An arginine near the start of the target chain was the most distinctive residue of this site, pairing with a binder glutamate right beside a patch of leucines. The target was a kinesin light chain from Rotaria sordida, possibly just one domain of it, and the binder was a 76-residue minibinder. Structures and outcomes alike were computed rather than measured, so read every effect on binding as a prediction.

Target sequence: MGEYSKALSSLERSLEIRKIALPPNHSSLALSYNNIGSVYYNMGEYSKALLSYERTLEIQKLALTPNHPDLATSYNNIGVVYDNMSEYSKALSSYERSLEIRKIALSRNHPDFAQSYNNIGLAYYNMGEYSKALLSYERSLEIRKIALSPNHPDLATSYNNIGAVYDKMSK

Starting binder: SERRRRRRERARIRRMMERGGPSDREEILRRLLELIADNDDGPDDDDDDEEDEELLRDFNYYNSNYIAQEQRERER

Co-folded model of the target and the binder:
């Protein structure tokens, strides 16, 4: 409880020092905003998390190449916040932008693809698009079966998500 | 030493994240927040601060693997 406030205070102090000491598009500023966003997200302060993650993305767009994996991570983080705000169409758009970058930057069976497809599936599920959710969840599972040990908890998550879709489709 | 203690705690947190699973998520977050909150505010500790912040960034990636499960549990 108080650990959020103390951690946030520490991160904000670091950000203010970095704003004075560094150029405005320095990658350390992006790290600061990203981690402030992460604390707000875990506190349930989704509007503040979104603002911080958008600042992260702004800095990264100026500092990094267009297909840098860190951009994909930032788009995914923004999508996560939109999901928690019940803004499912915006979540889907953010996740698909993340996936586009990962398709260029990573191999087809990279575990990050499984994260992208899982989150796209969640957005479709929440929108009531169950056939599209199923396809996305199945792609995530396929990648996880290749990339992970047979007892990895992420496999259980994939099977649970697929089961939830079938439950919705059977009604 | 304090640096050695912090280095060992960071390594523990990384191992917990590598094992995966949602059951450790809240304990990992608690340990990270304590690590960040307990940072010495002196100017000579910048390297430790950056490593703690990179670890929190890595936690965000780990945590996002469990969003679907958390979302459905809230809707119940």

That arginine was the target's Arg18, and its partner was Glu53 in binder helix 3, which ran along a largely polar surface rich in asparagine. Binder helix 2 laid Leu29, Leu33, Ile36 and Ala37 against the target's first helix. Each variant was built on the best design so far and compared with it.

The E54Q variant was predicted to lose affinity for the target. Binder Glu54, in helix 3, had only grazed the target's Leu31 and Asn35, so those contacts hardly explained the loss. Glutamine keeps the shape but drops the charge, which may have mattered within this highly charged binder. The variant could not be placed on the target with confidence, and the starting design stayed.

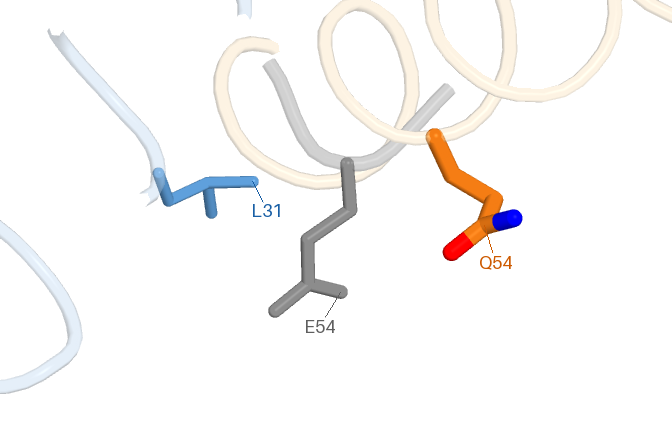
E54Q is shown near target Leu31, with the old side chain in gray, the new one in orange and target residues in blue. Here and below, any dashes link polar atoms that lie close in one sampled model; the description keeps to bonds found in a majority of the models.

R25A, applied to the starting design, yielded a looser binder in the prediction. Binder Arg25, in helix 2, had made only glancing contact with target Asn42. Alanine removed a long, charged side chain and left the binding arrangement uncertain, but so light a contact offered no clear reason why.

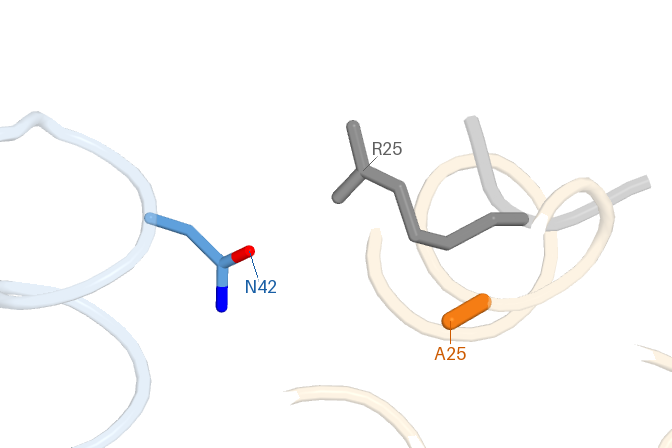
R25A is shown with target Asn42.

For modeled binding, E70Y was detrimental. Binder Glu70, in helix 3, had sat at the fringe of target Tyr41. Two tyrosines can pack together, but no dependable complex emerged here. The ring may have been too bulky, or the spot may have suited a carboxylate able to accept a hydrogen bond from the target's hydroxyl.

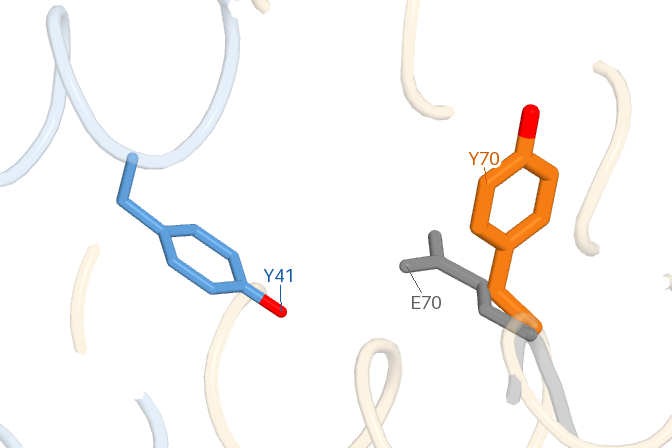
E70Y is shown with target Tyr41.

With A37L+F59Y in place, predicted binding was weaker than for the best design so far. Binder Ala37 had rested against target Lys6, while Phe59 in helix 3 had just brushed target Asn42. Both swaps added bulk, and the variant had no trustworthy placement. Leucine may have crowded the target's first helix, though the new tyrosine hydroxyl could also have been responsible.

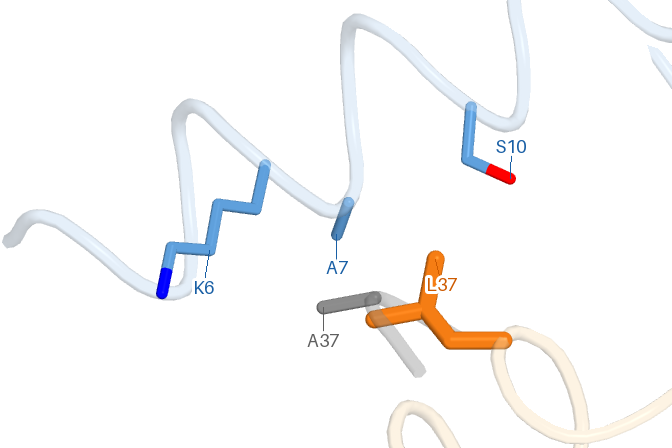
A37L is shown with target Lys6, Ala7 and Ser10.

The I36V+D41E variant was expected to give up affinity. Binder Ile36 had packed against target Ala7 and Leu11, and Asp41, in a binder loop, had formed a salt bridge with target Arg13. Valine shortens the hydrophobic side chain by a carbon, and glutamate moves the charge a carbon farther out. Either could have upset the fit, and the unreliable model of the complex could not separate them.

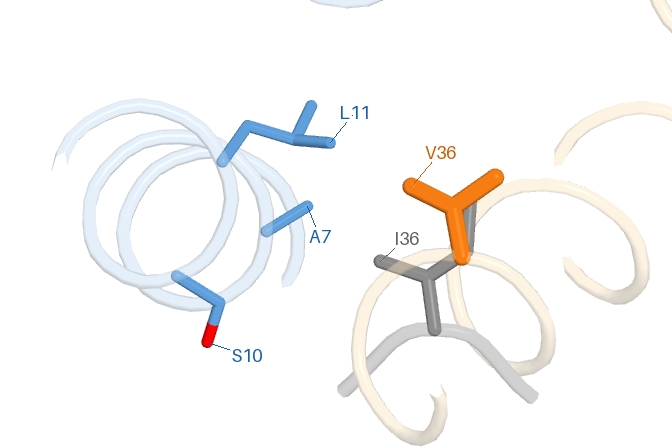
I36V is shown with target Ala7, Ser10 and Leu11.

L33V gave a looser binder by computation. Binder Leu33 had nestled against Glu3, Tyr4 and Ala7 of the target, whereas the valine variant found no convincing way to sit. Valine is shorter, branches next to the backbone and is less comfortable in a helix, so it plausibly filled this patch less well.

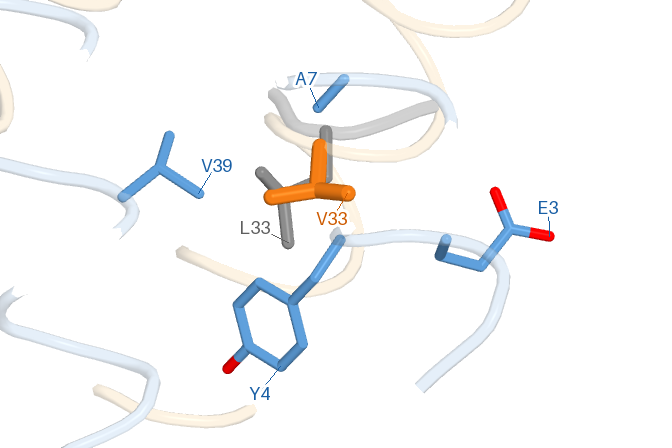
L33V is shown with target Glu3, Tyr4, Ala7 and Val39.

I36E+Y66N was predicted to harm binding. The first swap put a charge where binder Ile36 had covered target Ala7 and Leu11, and burying a carboxylate against nonpolar groups is usually costly. The second shortened binder Tyr66 in helix 3, which had hydrogen-bonded to target Asp154. Both were reasonable suspects, but neither was tested alone and the new contacts were uncertain.

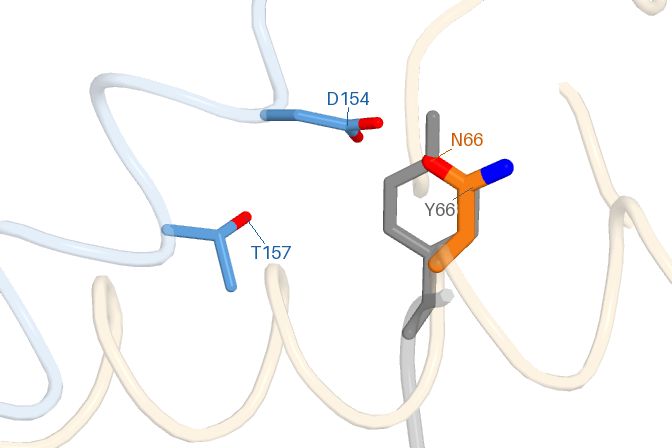
Y66N is shown with target Asp154 and Thr157, with the variant laid onto the earlier design's pose.

With R57L, computed binding was weaker than for the starting design. Binder Arg57, in helix 3, had lain against target Leu31 and shared a backbone hydrogen bond with target Asn35. Leucine might seem a natural partner for another leucine, yet the variant did not settle reliably on the target. Arginine's long aliphatic stem and water-friendly tip may have better suited this mixed surface.

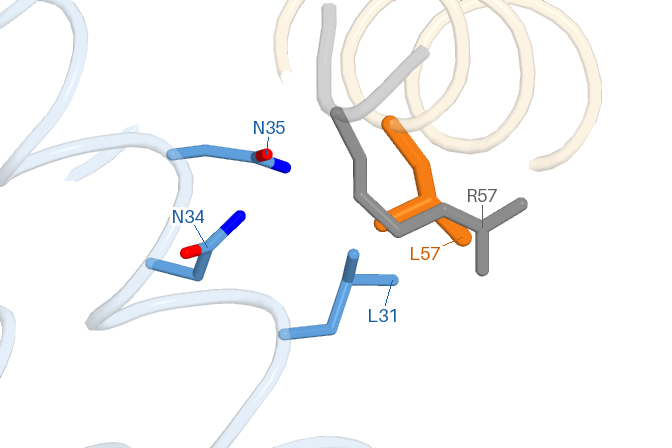
R57L is shown with target Leu31, Asn34 and Asn35.

The A37K variant was predicted to lose affinity. It replaced the binder methyl group that touched target Lys6 with a long, positive side chain, and its position on the target became doubtful. Charge repulsion was possible, but crowding would also fit the earlier variant carrying leucine here.

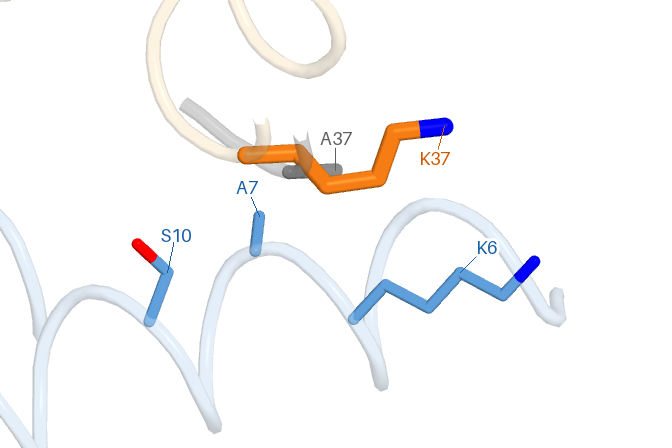
A37K is shown with target Lys6, Ala7 and Ser10.

E53Q+L56Y yielded a looser binder in the model. Besides its salt bridge to target Arg18, binder Glu53 had packed against Leu11 and Leu31, hydrogen-bonded to Ser14 and shared a backbone hydrogen bond with Asn35. Binder Leu56, a turn along the helix, had leaned on that same Asn35. Glutamine cannot form a salt bridge and tyrosine needs more room, so either could have caused the loss. No credible complex was available to decide between them.

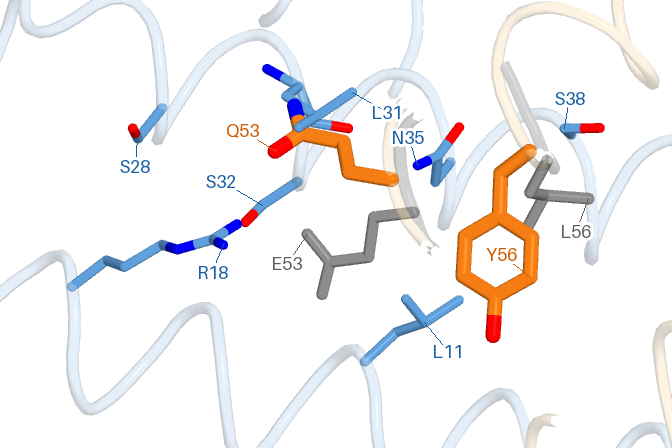
E53Q+L56Y is shown with target Leu11, Arg18, Ser28, Leu31, Ser32, Asn35 and Ser38, with the variant laid onto the earlier design's pose.

For predicted binding, L56V+R74T was unfavorable. Binder Leu56 had covered target Asn35, and Arg74, near the end of helix 3, had hydrogen-bonded to target Asn84. Both replacements are shorter and beta-branched, so they may have fallen short of their partners or weakened the helix. Their contacts could not be established, and the starting design remained the best so far.

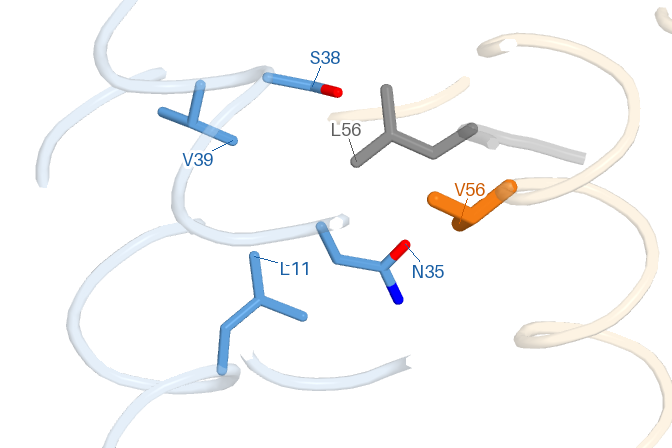
L56V is shown with target Leu11, Asn35, Ser38 and Val39.

With Y61N+R72L in place, predicted binding was far stronger than for the best design so far. In helix 3, binder Tyr61 had packed against target Asp112 and Gln115 and hydrogen-bonded to Asp112, whereas Asn61 kept just the backbone hydrogen bond to Gln115. Binder Arg72 had packed against and hydrogen-bonded to target Asn161, whereas Leu72 only skimmed Asn160.

The gains appeared elsewhere. Binder Gly21 made a backbone hydrogen bond to target Asp154, and binder Ser64 and Asn65 hydrogen-bonded to target Asn119 and Arg144, respectively, although binder Glu53 lost its bond to Ser14. Replacing two large side chains may have let the helix seat better, but neither swap could be credited alone. Both were carried forward.

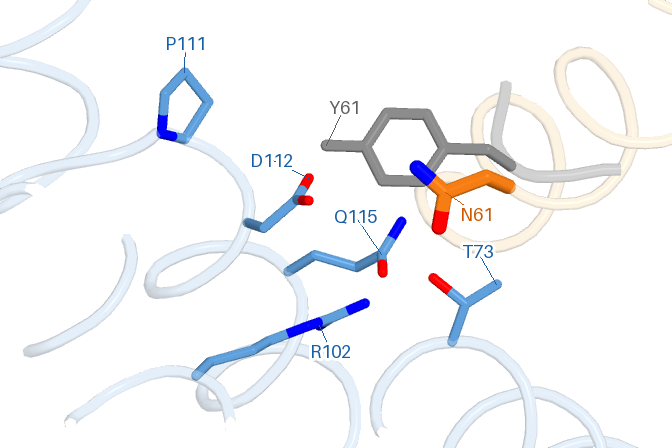
Y61N is shown with target Thr73, Arg102, Pro111, Asp112 and Gln115.

The A68P variant was expected to lose a great deal of affinity relative to that double swap. Binder Ala68 had packed against target Leu122, but proline made no lasting contact. The newly gained hydrogen bonds from binder Gly21, Ser64 and Asn65 also disappeared. Proline lacks the amide hydrogen a helix relies on, so it probably distorted helix 3. Alanine stayed.

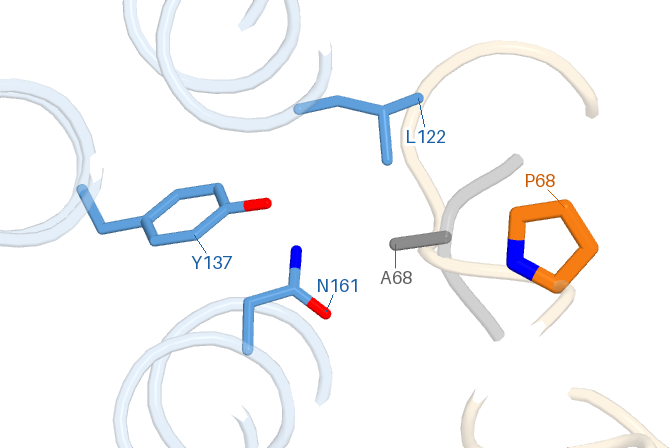
A68P is shown with target Leu122, Tyr137 and Asn161.

N60T, added to Y61N+R72L, yielded a tighter binder in the prediction. Binder Asn60, in helix 3, had hydrogen-bonded to target Ser38, Tyr53 and Asn77 and packed against Ser38. Thr60 kept only the packing and hydrogen bond with Ser38, so the contacts did not account for the gain. Perhaps a compact hydroxyl and methyl fitted more easily, or cost less to strip of water than an amide. This became the best design so far.

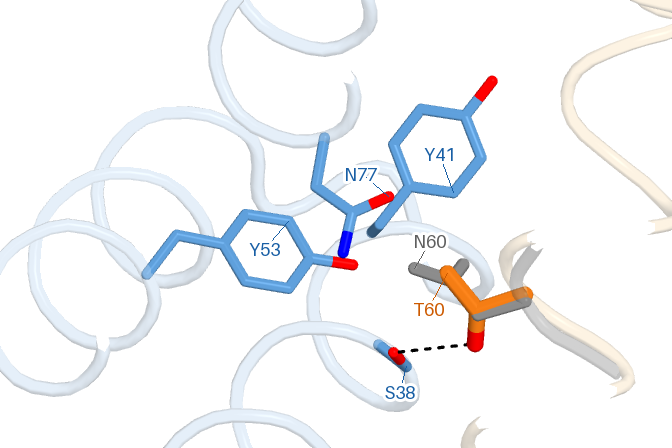
N60T is shown with target Ser38, Tyr41, Tyr53 and Asn77.

For computed binding, I36M was severely detrimental. Binder Ile36 had packed against target Ala7 and Leu11, with a backbone hydrogen bond to Ser10, while Met36 retained only Leu11. Binder Leu33 also lost target Ala7, Ser64 lost its backbone bond to Asn119, and Asn65 lost its bond to Arg144. New packing of binder Leu72 against target Tyr125 and Asn161 did not compensate. Together with the valine and glutamate variants, this suggested that isoleucine's particular shape mattered, although only methionine was tested alone. The swap was dropped.

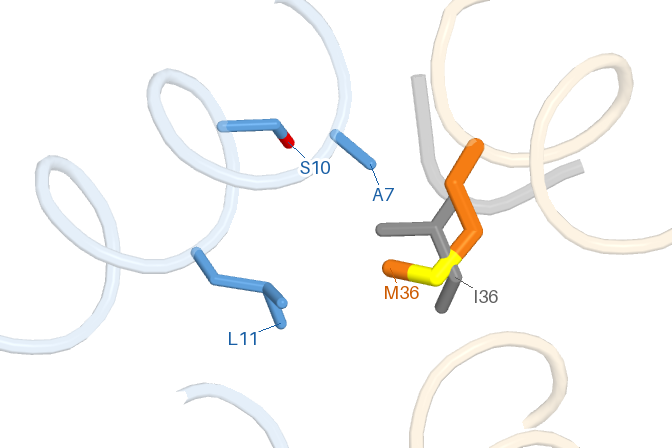
I36M is shown with target Ala7, Ser10 and Leu11.

The best design overall carried N60T+Y61N+R72L. It had a confidently modeled interface and was predicted to bind far better than the starting design. In that model, binder Asn61 also hydrogen-bonded to target Asp112, and binder Glu70 to target Tyr41.

Final binder: SERRRRRRERARIRRMMERGGPSDREEILRRLLELIADNDDGPDDDDDDEEDEELLRDFTNYNSNYIAQEQLERER

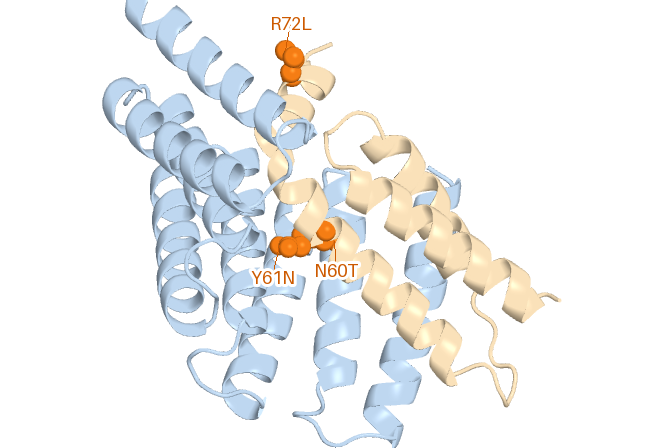
The whole final complex is shown with the target in pale blue, the binder in pale orange and the side chains that differ from the start as orange spheres.

So what did this target want from a binder? Against its first helix, the predictions favored closely fitted hydrophobic side chains: binder Leu33 and Ile36 over target Tyr4, Ala7 and Leu11, and a small Ala37 by Lys6. They also favored keeping binder Asp41 and Glu53 opposite target Arg13 and Arg18, and Leu56 and Arg57 around target Asn35 and Leu31, though of these only Arg57 was changed on its own.

Along the polar stretch, the predictions favored compact residues on the binder: Thr60 against target Ser38, Asn61 in combination with Leu72, Ser64 and Asn65 hydrogen-bonding to the target, and Ala68 on target Leu122. Binder Tyr66 and Arg74 supplied longer-reaching bonds to target Asp154 and Asn84. The predictions disfavored proline within helix 3, bulk or positive charge at binder position 37, reshaping positions 33 and 36, and treating lightly touching residues such as Arg25, Glu54 and Glu70 as free to change.